Mutating a helical minibinder against AhpD

The target is alkyl hydroperoxide reductase AhpD: MSIEQLKQAIPDFAKDIRLNVSNLFANMAQSGLTETQFYGVALAVAYTLKDRRIIGAIKADGALYITAQLEHAVQTAAALMTMNNVYYRAIHLAENKELASLPANLRMNGMVNPGVAKADFELFALAVSAINGCGMCIHSHVKQLLEHELNKIAVQSVLRIAAVLNACSFALSQNEL

The starting binder has 68 residues: GAELIKPALREIKELKEEYGPETGLIQFRYWFIVYKPDEEEREAARRFLKKHFGMTDEEVEELFRELQ

Backbone model:
Amino acid sequence: MSIEQLKQAIPDFAKDIRLNVSNLFANMAQSGLTETQFYGVALAVAYTLKDRRIIGAIKADGALYITAQLEHAVQTAAALMTMNNVYYRAIHLAENKELASLPANLRMNGMVNPGVAKADFELFALAVSAINGCGMCIHSHVKQLLEHELNKIAVQSVLRIAAVLNACSFALSQNEL
Amino acid sequence: GAELIKPALREIKELKEEYGPETGLIQFRYWFIVYKPDEEEREAARRFLKKHFGMTDEEVEELFRELQ
């Protein structure tokens, strides 16, 4: 199934989301992301949403850019950030320095050598953190990306991809009611 | 205070020893962002980074700037 076919399945009440999906992919060249980065970000979002329809469509349309190494890095980012987004958001919201000073006992070794450029991994981590809603994590990833000379347009595009695909997932799920 | 942060710093040191300095620094970054050490605690963390990660004062200041 392609993105085009997936888009056509979006119900009429969400026609704005259908339009937003169209514009998202039509404007890829102006996203500030390379094709590989764009599809990597989209795939990271799709995995985090756990939406097999969107995962399949992204992999089909992005097949020229989604190598085994990219997919592995994306899955690593989704797994590690989903863990970290829960833990560190909870510690932050608890506002308890004693809890924050305890050993986390969480392993993140996959972040060291993810098999892609560090900036690319950071883009995926930002996308995952946006879906999971960890404000501290979002702040940190945005700061890191801007320090590595990625422009604000690219960072904004990551957030737009996350927002649009999240709404797309919701809209498609309404067909199953 | 400087005593309160020792368990977190111990974990960071252990991760560095077992998995390498980059792993340790990743954990340091997450700890720093969530814990938000005060001036005294940052000074203790500076000594820790210099001793166990071989960082210069300049490298530590850059790291703190990025995390604040």

The site combines AhpD helices with a loop running from L102 to M108. The binder's first helix follows that loop, while its second lies across a largely hydrophobic patch that includes target Y88, I91, M108, M111 and M136. Every residue named here with a number above 68 belongs to the target, and the rest belong to the binder.

All structures are computer models, and every effect on binding is predicted from them, not measured. Each design is compared with its parent, the best design so far.

Design 1. Y19A+R29H replaces a tyrosine resting against target R107 and N109, and an arginine that only grazes Q144. The pair is expected to hurt badly, so the parent stays. The variant cannot be placed reliably on AhpD, though losing the ring that covers the end of the loop is a plausible cost.

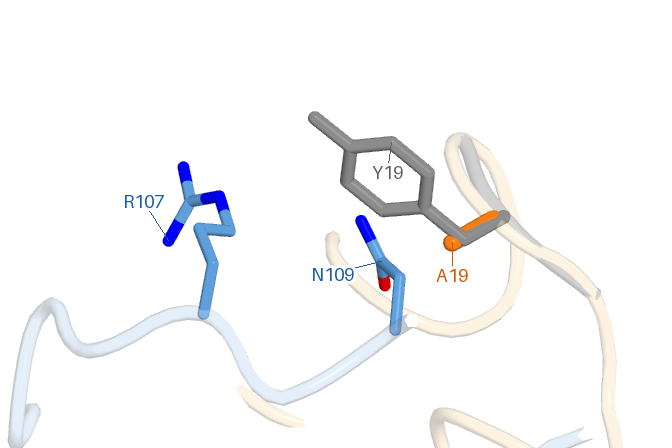
Y19A overlaid on the parent's pose, with the old side chain gray, the new one orange, and target R107 and N109 blue. Each close-up shows one of several predicted models, with close polar atoms joined by dashes; some don't hold up in repeat predictions, and the text doesn't count them.

Design 2. L4R+L15E+I26S makes three hydrophobic residues polar. L4 meets target K97, E98 and S101, L15 meets R107, and I26 sits against M108 and M111. This design is predicted to bind far worse and is dropped. No trustworthy complex emerges, but serine probably covers the two methionines poorly.

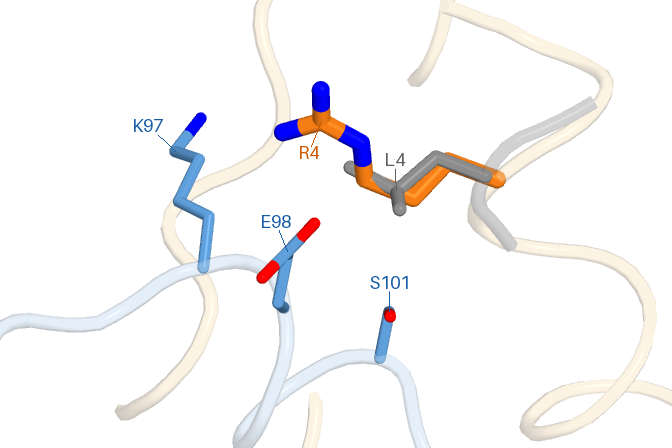
The site of L4R, with target K97, E98 and S101.

Design 3. A8Q+V34I enlarges an alanine beside target S101 and a valine nestled among Y88, I91, H92 and M136. The mutations are expected to hurt, and neither is kept. Q8 adds a hydrogen bond to the L102 backbone, while I34 loses touch with H92. There may be little spare room at position 34.

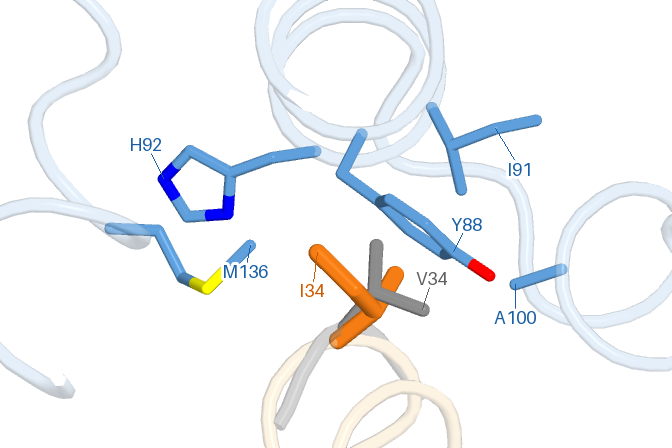
V34I among target Y88, I91, H92, A100 and M136.

Design 4. W31F+I33R+E66S changes a tryptophan skimming target A100 and S101, an isoleucine against M136, and a glutamate near E147 whose backbone hydrogen-bonds to K143. Predicted to bind better, this becomes the parent. F31 settles against S101 and R33 hydrogen-bonds to S140, although the first helix loses its hydrogen bonds to S101. The gain may come from the new contacts, from removing a negative charge beside E147, or both.

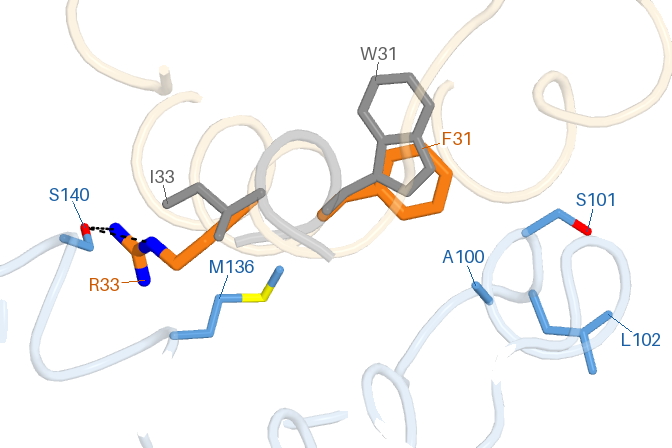
I33R and W31F with target A100, S101, L102, M136 and S140.

Design 5. L15F+T23I+K36F alters the leucine against target R107, along with two residues in only faint contact: T23 with N109 and V112, and K36 with K97. Binding is predicted to be much worse, and the parent stands. The model gives no dependable placement, so it is only a guess that these partly polar surroundings disfavor added hydrophobic bulk.

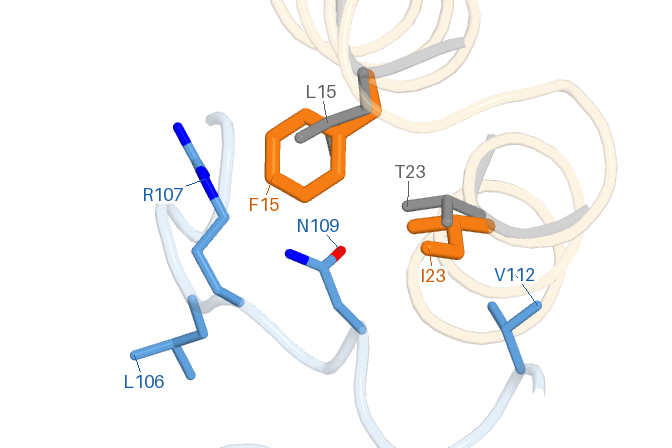
T23I and L15F overlaid on the parent's pose, with target L106, R107, N109 and V112.

Design 6. F31W+V34G+K36D restores tryptophan beside target S101, removes the valine side chain from Y88, I91 and M136, and reverses a charge near K97. The set is expected to hurt greatly and is discarded. W31 and G34 make only glancing contacts, and D36 makes no lasting one. Glycine likely leaves the hydrophobic patch uncovered and may also loosen the second helix.

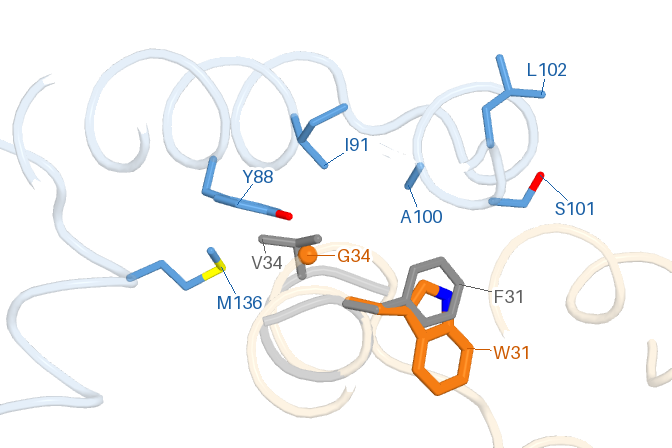
V34G and F31W with target Y88, I91, A100, S101, L102 and M136.

Design 7. R33F+V34R replaces the arginine bonded to target S140 and the valine against Y88, I91 and M136. The design is predicted to bind far worse, so both old residues stay. Yet F33 contacts M136 and S140, and R34 hydrogen-bonds to the backbone of A100 and L102. These contacts do not explain the loss, though confining a charge beside Y88 and I91 could.

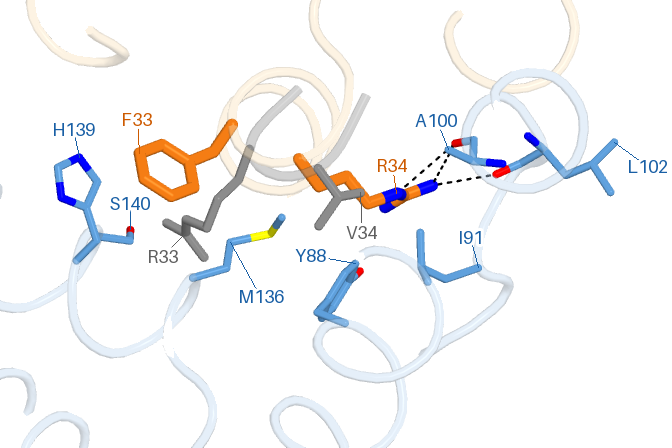
V34R and R33F with target Y88, I91, A100, L102, M136, H139 and S140.

Design 8. E22L+K36Y removes two charges. E22 lies against target V112 and forms a salt bridge with K118, while K36 just brushes K97. These mutations are expected to hurt severely and are left behind. The binder's position becomes uncertain, with the missing salt bridge one possible cause.

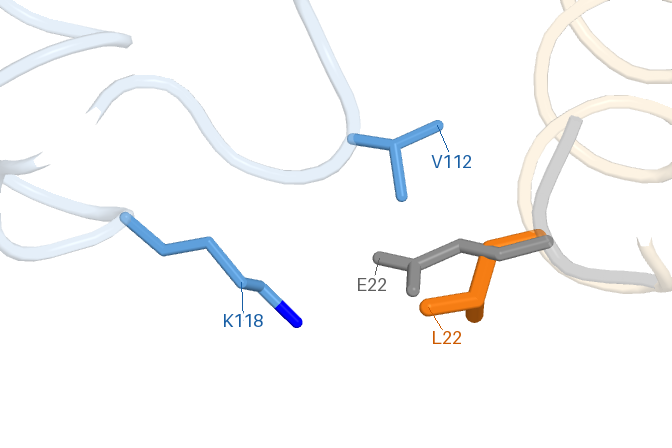
The site of E22L, with target V112 and K118.

Design 9. E11K+Q27V+F31H changes residues along the target loop. E11 touches P103 and hydrogen-bonds to the backbone of A104 and N105, Q27 makes only light contacts, and F31 meets S101. Predicted binding is about the same, and the parent is retained. K11 keeps P103 but loses the hydrogen bonds, V27 meets M108, and H31 stays against S101. A new hydrogen bond from binder T23 to target N109 may help offset the losses.

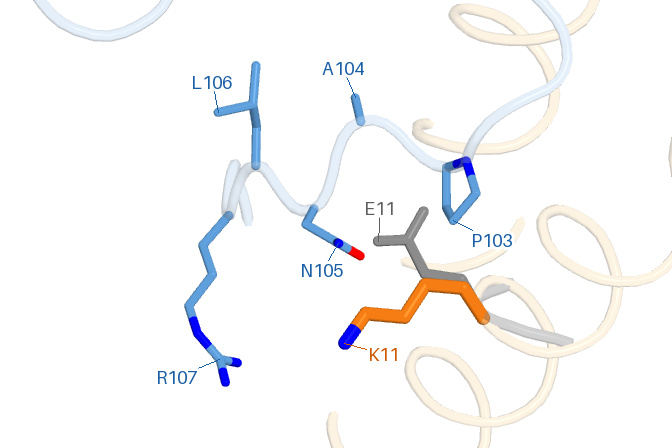
E11K beside target P103, A104, N105, L106 and R107.

Design 10. Y19L+Y30I swaps two rings for branched side chains. Y19 touches target N109, and Y30 sits among N84, Y88, M108 and M111. The prediction is for far worse binding, so both tyrosines remain. There is no reliable complex to inspect, but isoleucine probably cannot span the surface that Y30 covers.

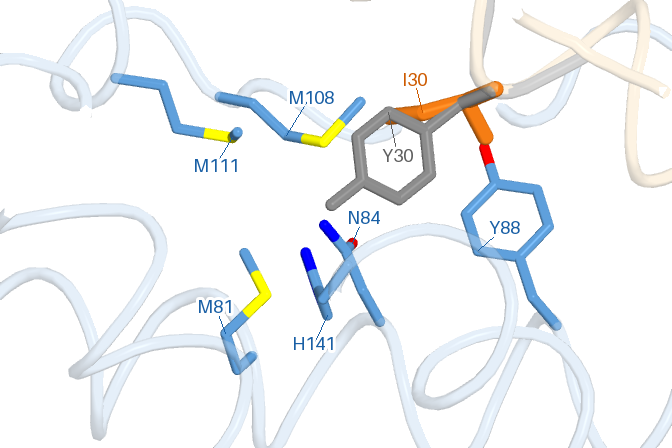
Y30I overlaid on the parent's pose, with target M81, N84, Y88, M108, M111 and H141.

Design 11. Y30W+V34A enlarges the ring among target N84, Y88, M108 and M111, and trims the valine against Y88, I91 and M136. Together they are expected to help, and both are carried forward. W30 reaches M81, M136, C137 and H141 while giving up M111, and A34 still touches Y88 and M136. Tryptophan seems to fill the pocket more fully, and alanine, one helical turn away, may make room for it.

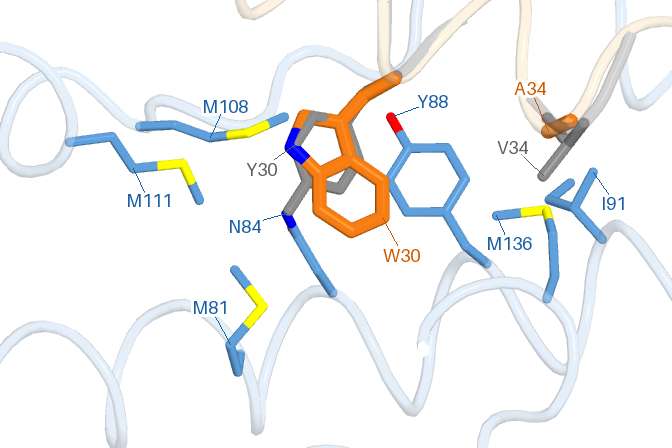
Y30W and V34A with target M81, N84, Y88, I91, M108, M111 and M136.

Design 12. Q27M+R33T+R65Q replaces a glutamine now hydrogen-bonded to the target's L106 backbone, an arginine that covers M136 and bonds to S140, and another that grazes K143. This combination is predicted to bind much worse and is set aside. M27 meets Y88 and M108, while T33 keeps only M136. Threonine's short reach and weak preference for helices may matter, as may the lost bond to L106.

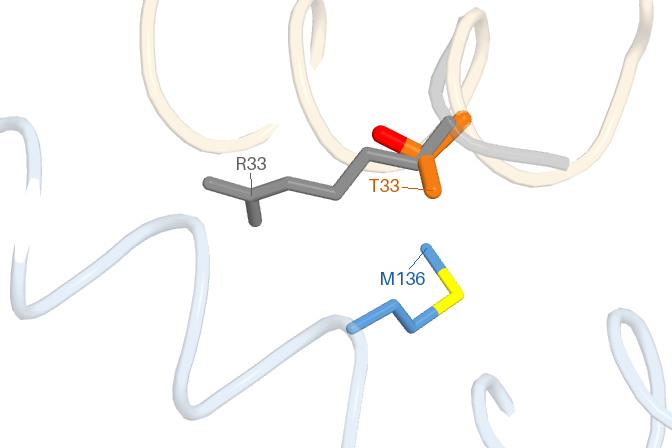
R33T beside target M136, with the parent overlaid on the new pose.

Design 13. W30V+D38E+S66Y shrinks the tryptophan in the pocket around target Y88 and M108, and enlarges two fringe residues, D38 near K97 and S66 near K143 and E147. The changes are expected to hurt substantially, and none is kept. The binder shifts, leaving V30 against just Y88 and M136. E38 gains a salt bridge with K97 and Y66 meets H139 and K143, but these edge contacts apparently cannot make up for an underfilled pocket.

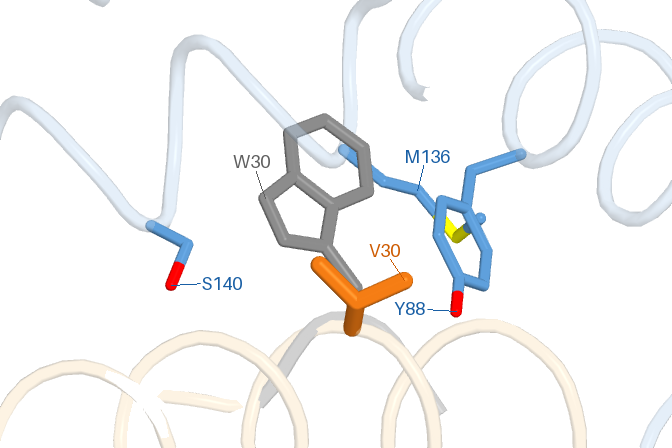
W30V with target Y88, M136 and S140, with the parent overlaid on the new pose.

Design 14. E11L+F31L+R65E changes the glutamate that touches target P103 and bonds to the N105 backbone, the ring against S101, and an arginine in slight contact with K143. Much worse binding is predicted, leaving the parent in place. Without a credible placement, the cause is unclear. Design 9 tolerates losing E11's hydrogen bonds, so that loss alone is an unlikely explanation.

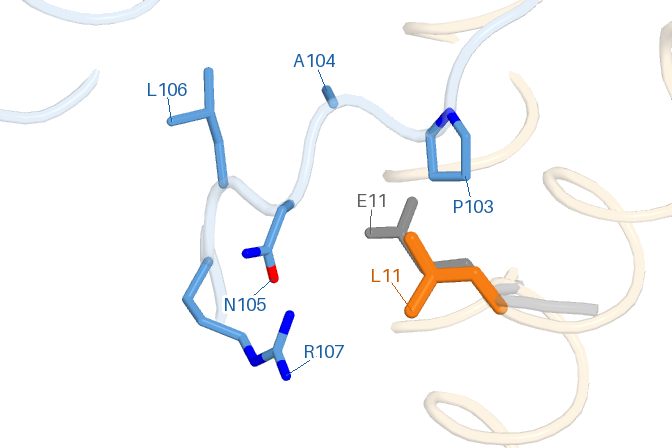
E11L overlaid on the parent's pose, with target P103, A104, N105, L106 and R107.

Design 15. L15D+T23N+R33M replaces the leucine against target R107, the threonine skimming N109 and V112, and the arginine at M136 and S140. The design is predicted to bind better, and all three mutations are kept. D15 forms a salt bridge with R107, N23 sits closer against N109 and V112, and M33 spans Y88, M136 and S140. Charge pairing and a flexible hydrophobic side chain could both contribute. An acid at position 15 also appears in design 2, whose loss may therefore stem from its other mutations.

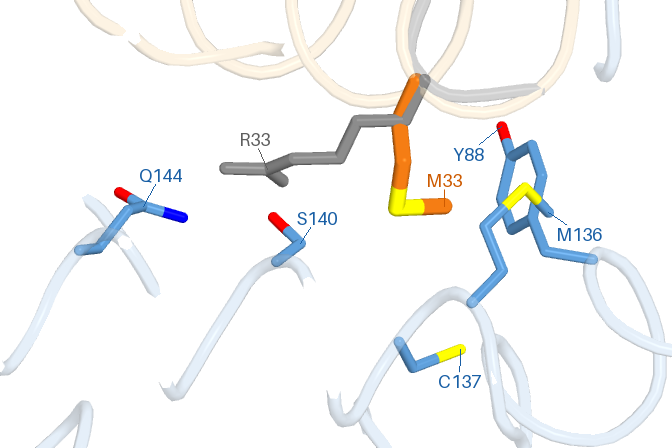
R33M with target Y88, M136, C137, S140 and Q144.

Design 15 is the best overall and is predicted to bind far better than the start, with a confidently modelled interface. It carries L15D+T23N+Y30W+W31F+I33M+V34A+E66S.

Its sequence is: GAELIKPALREIKEDKEEYGPENGLIQFRWFFMAYKPDEEEREAARRFLKKHFGMTDEEVEELFRSLQ

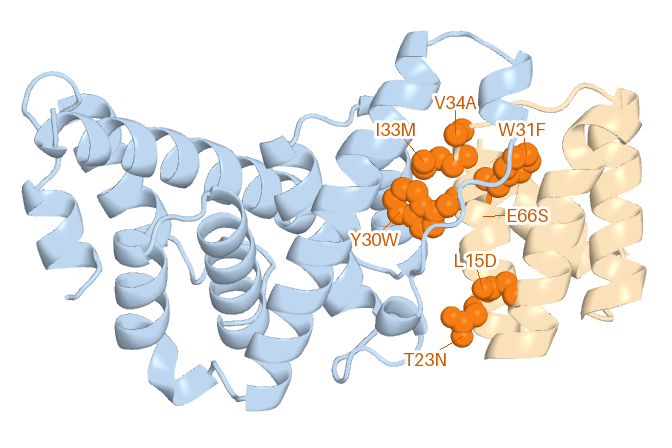
The final complex, with AhpD pale blue, the binder pale orange, and side chains that differ from the start as orange spheres.

What does AhpD want from a binder? The mutations all come in groups, so preferences at single positions are inferences. The predictions favor a hydrophobic center on the second helix. That means a large aromatic at position 30, best as tryptophan, in the pocket lined by target M81, Y88, M108 and H141. Around it, they favor I26 against target M108 and M111, a long, flexible side chain such as methionine at 33, and a small one such as alanine at 34.

Toward the edges, the predictions favor matching the target's polar groups, with D15 opposite R107, N23 beside N109, and glutamate retained at 22. The best model also keeps rings at 19, 31 and 35, a hydrogen bond from Q27 to the target's L106 backbone, and a salt bridge from E41 to target K97. The predictions disfavor designs that remove the ring at 19 or 30, put serine at 26, or place glycine or anything larger than valine at 34. Extra contacts at the rim are not expected to rescue a poorly filled center.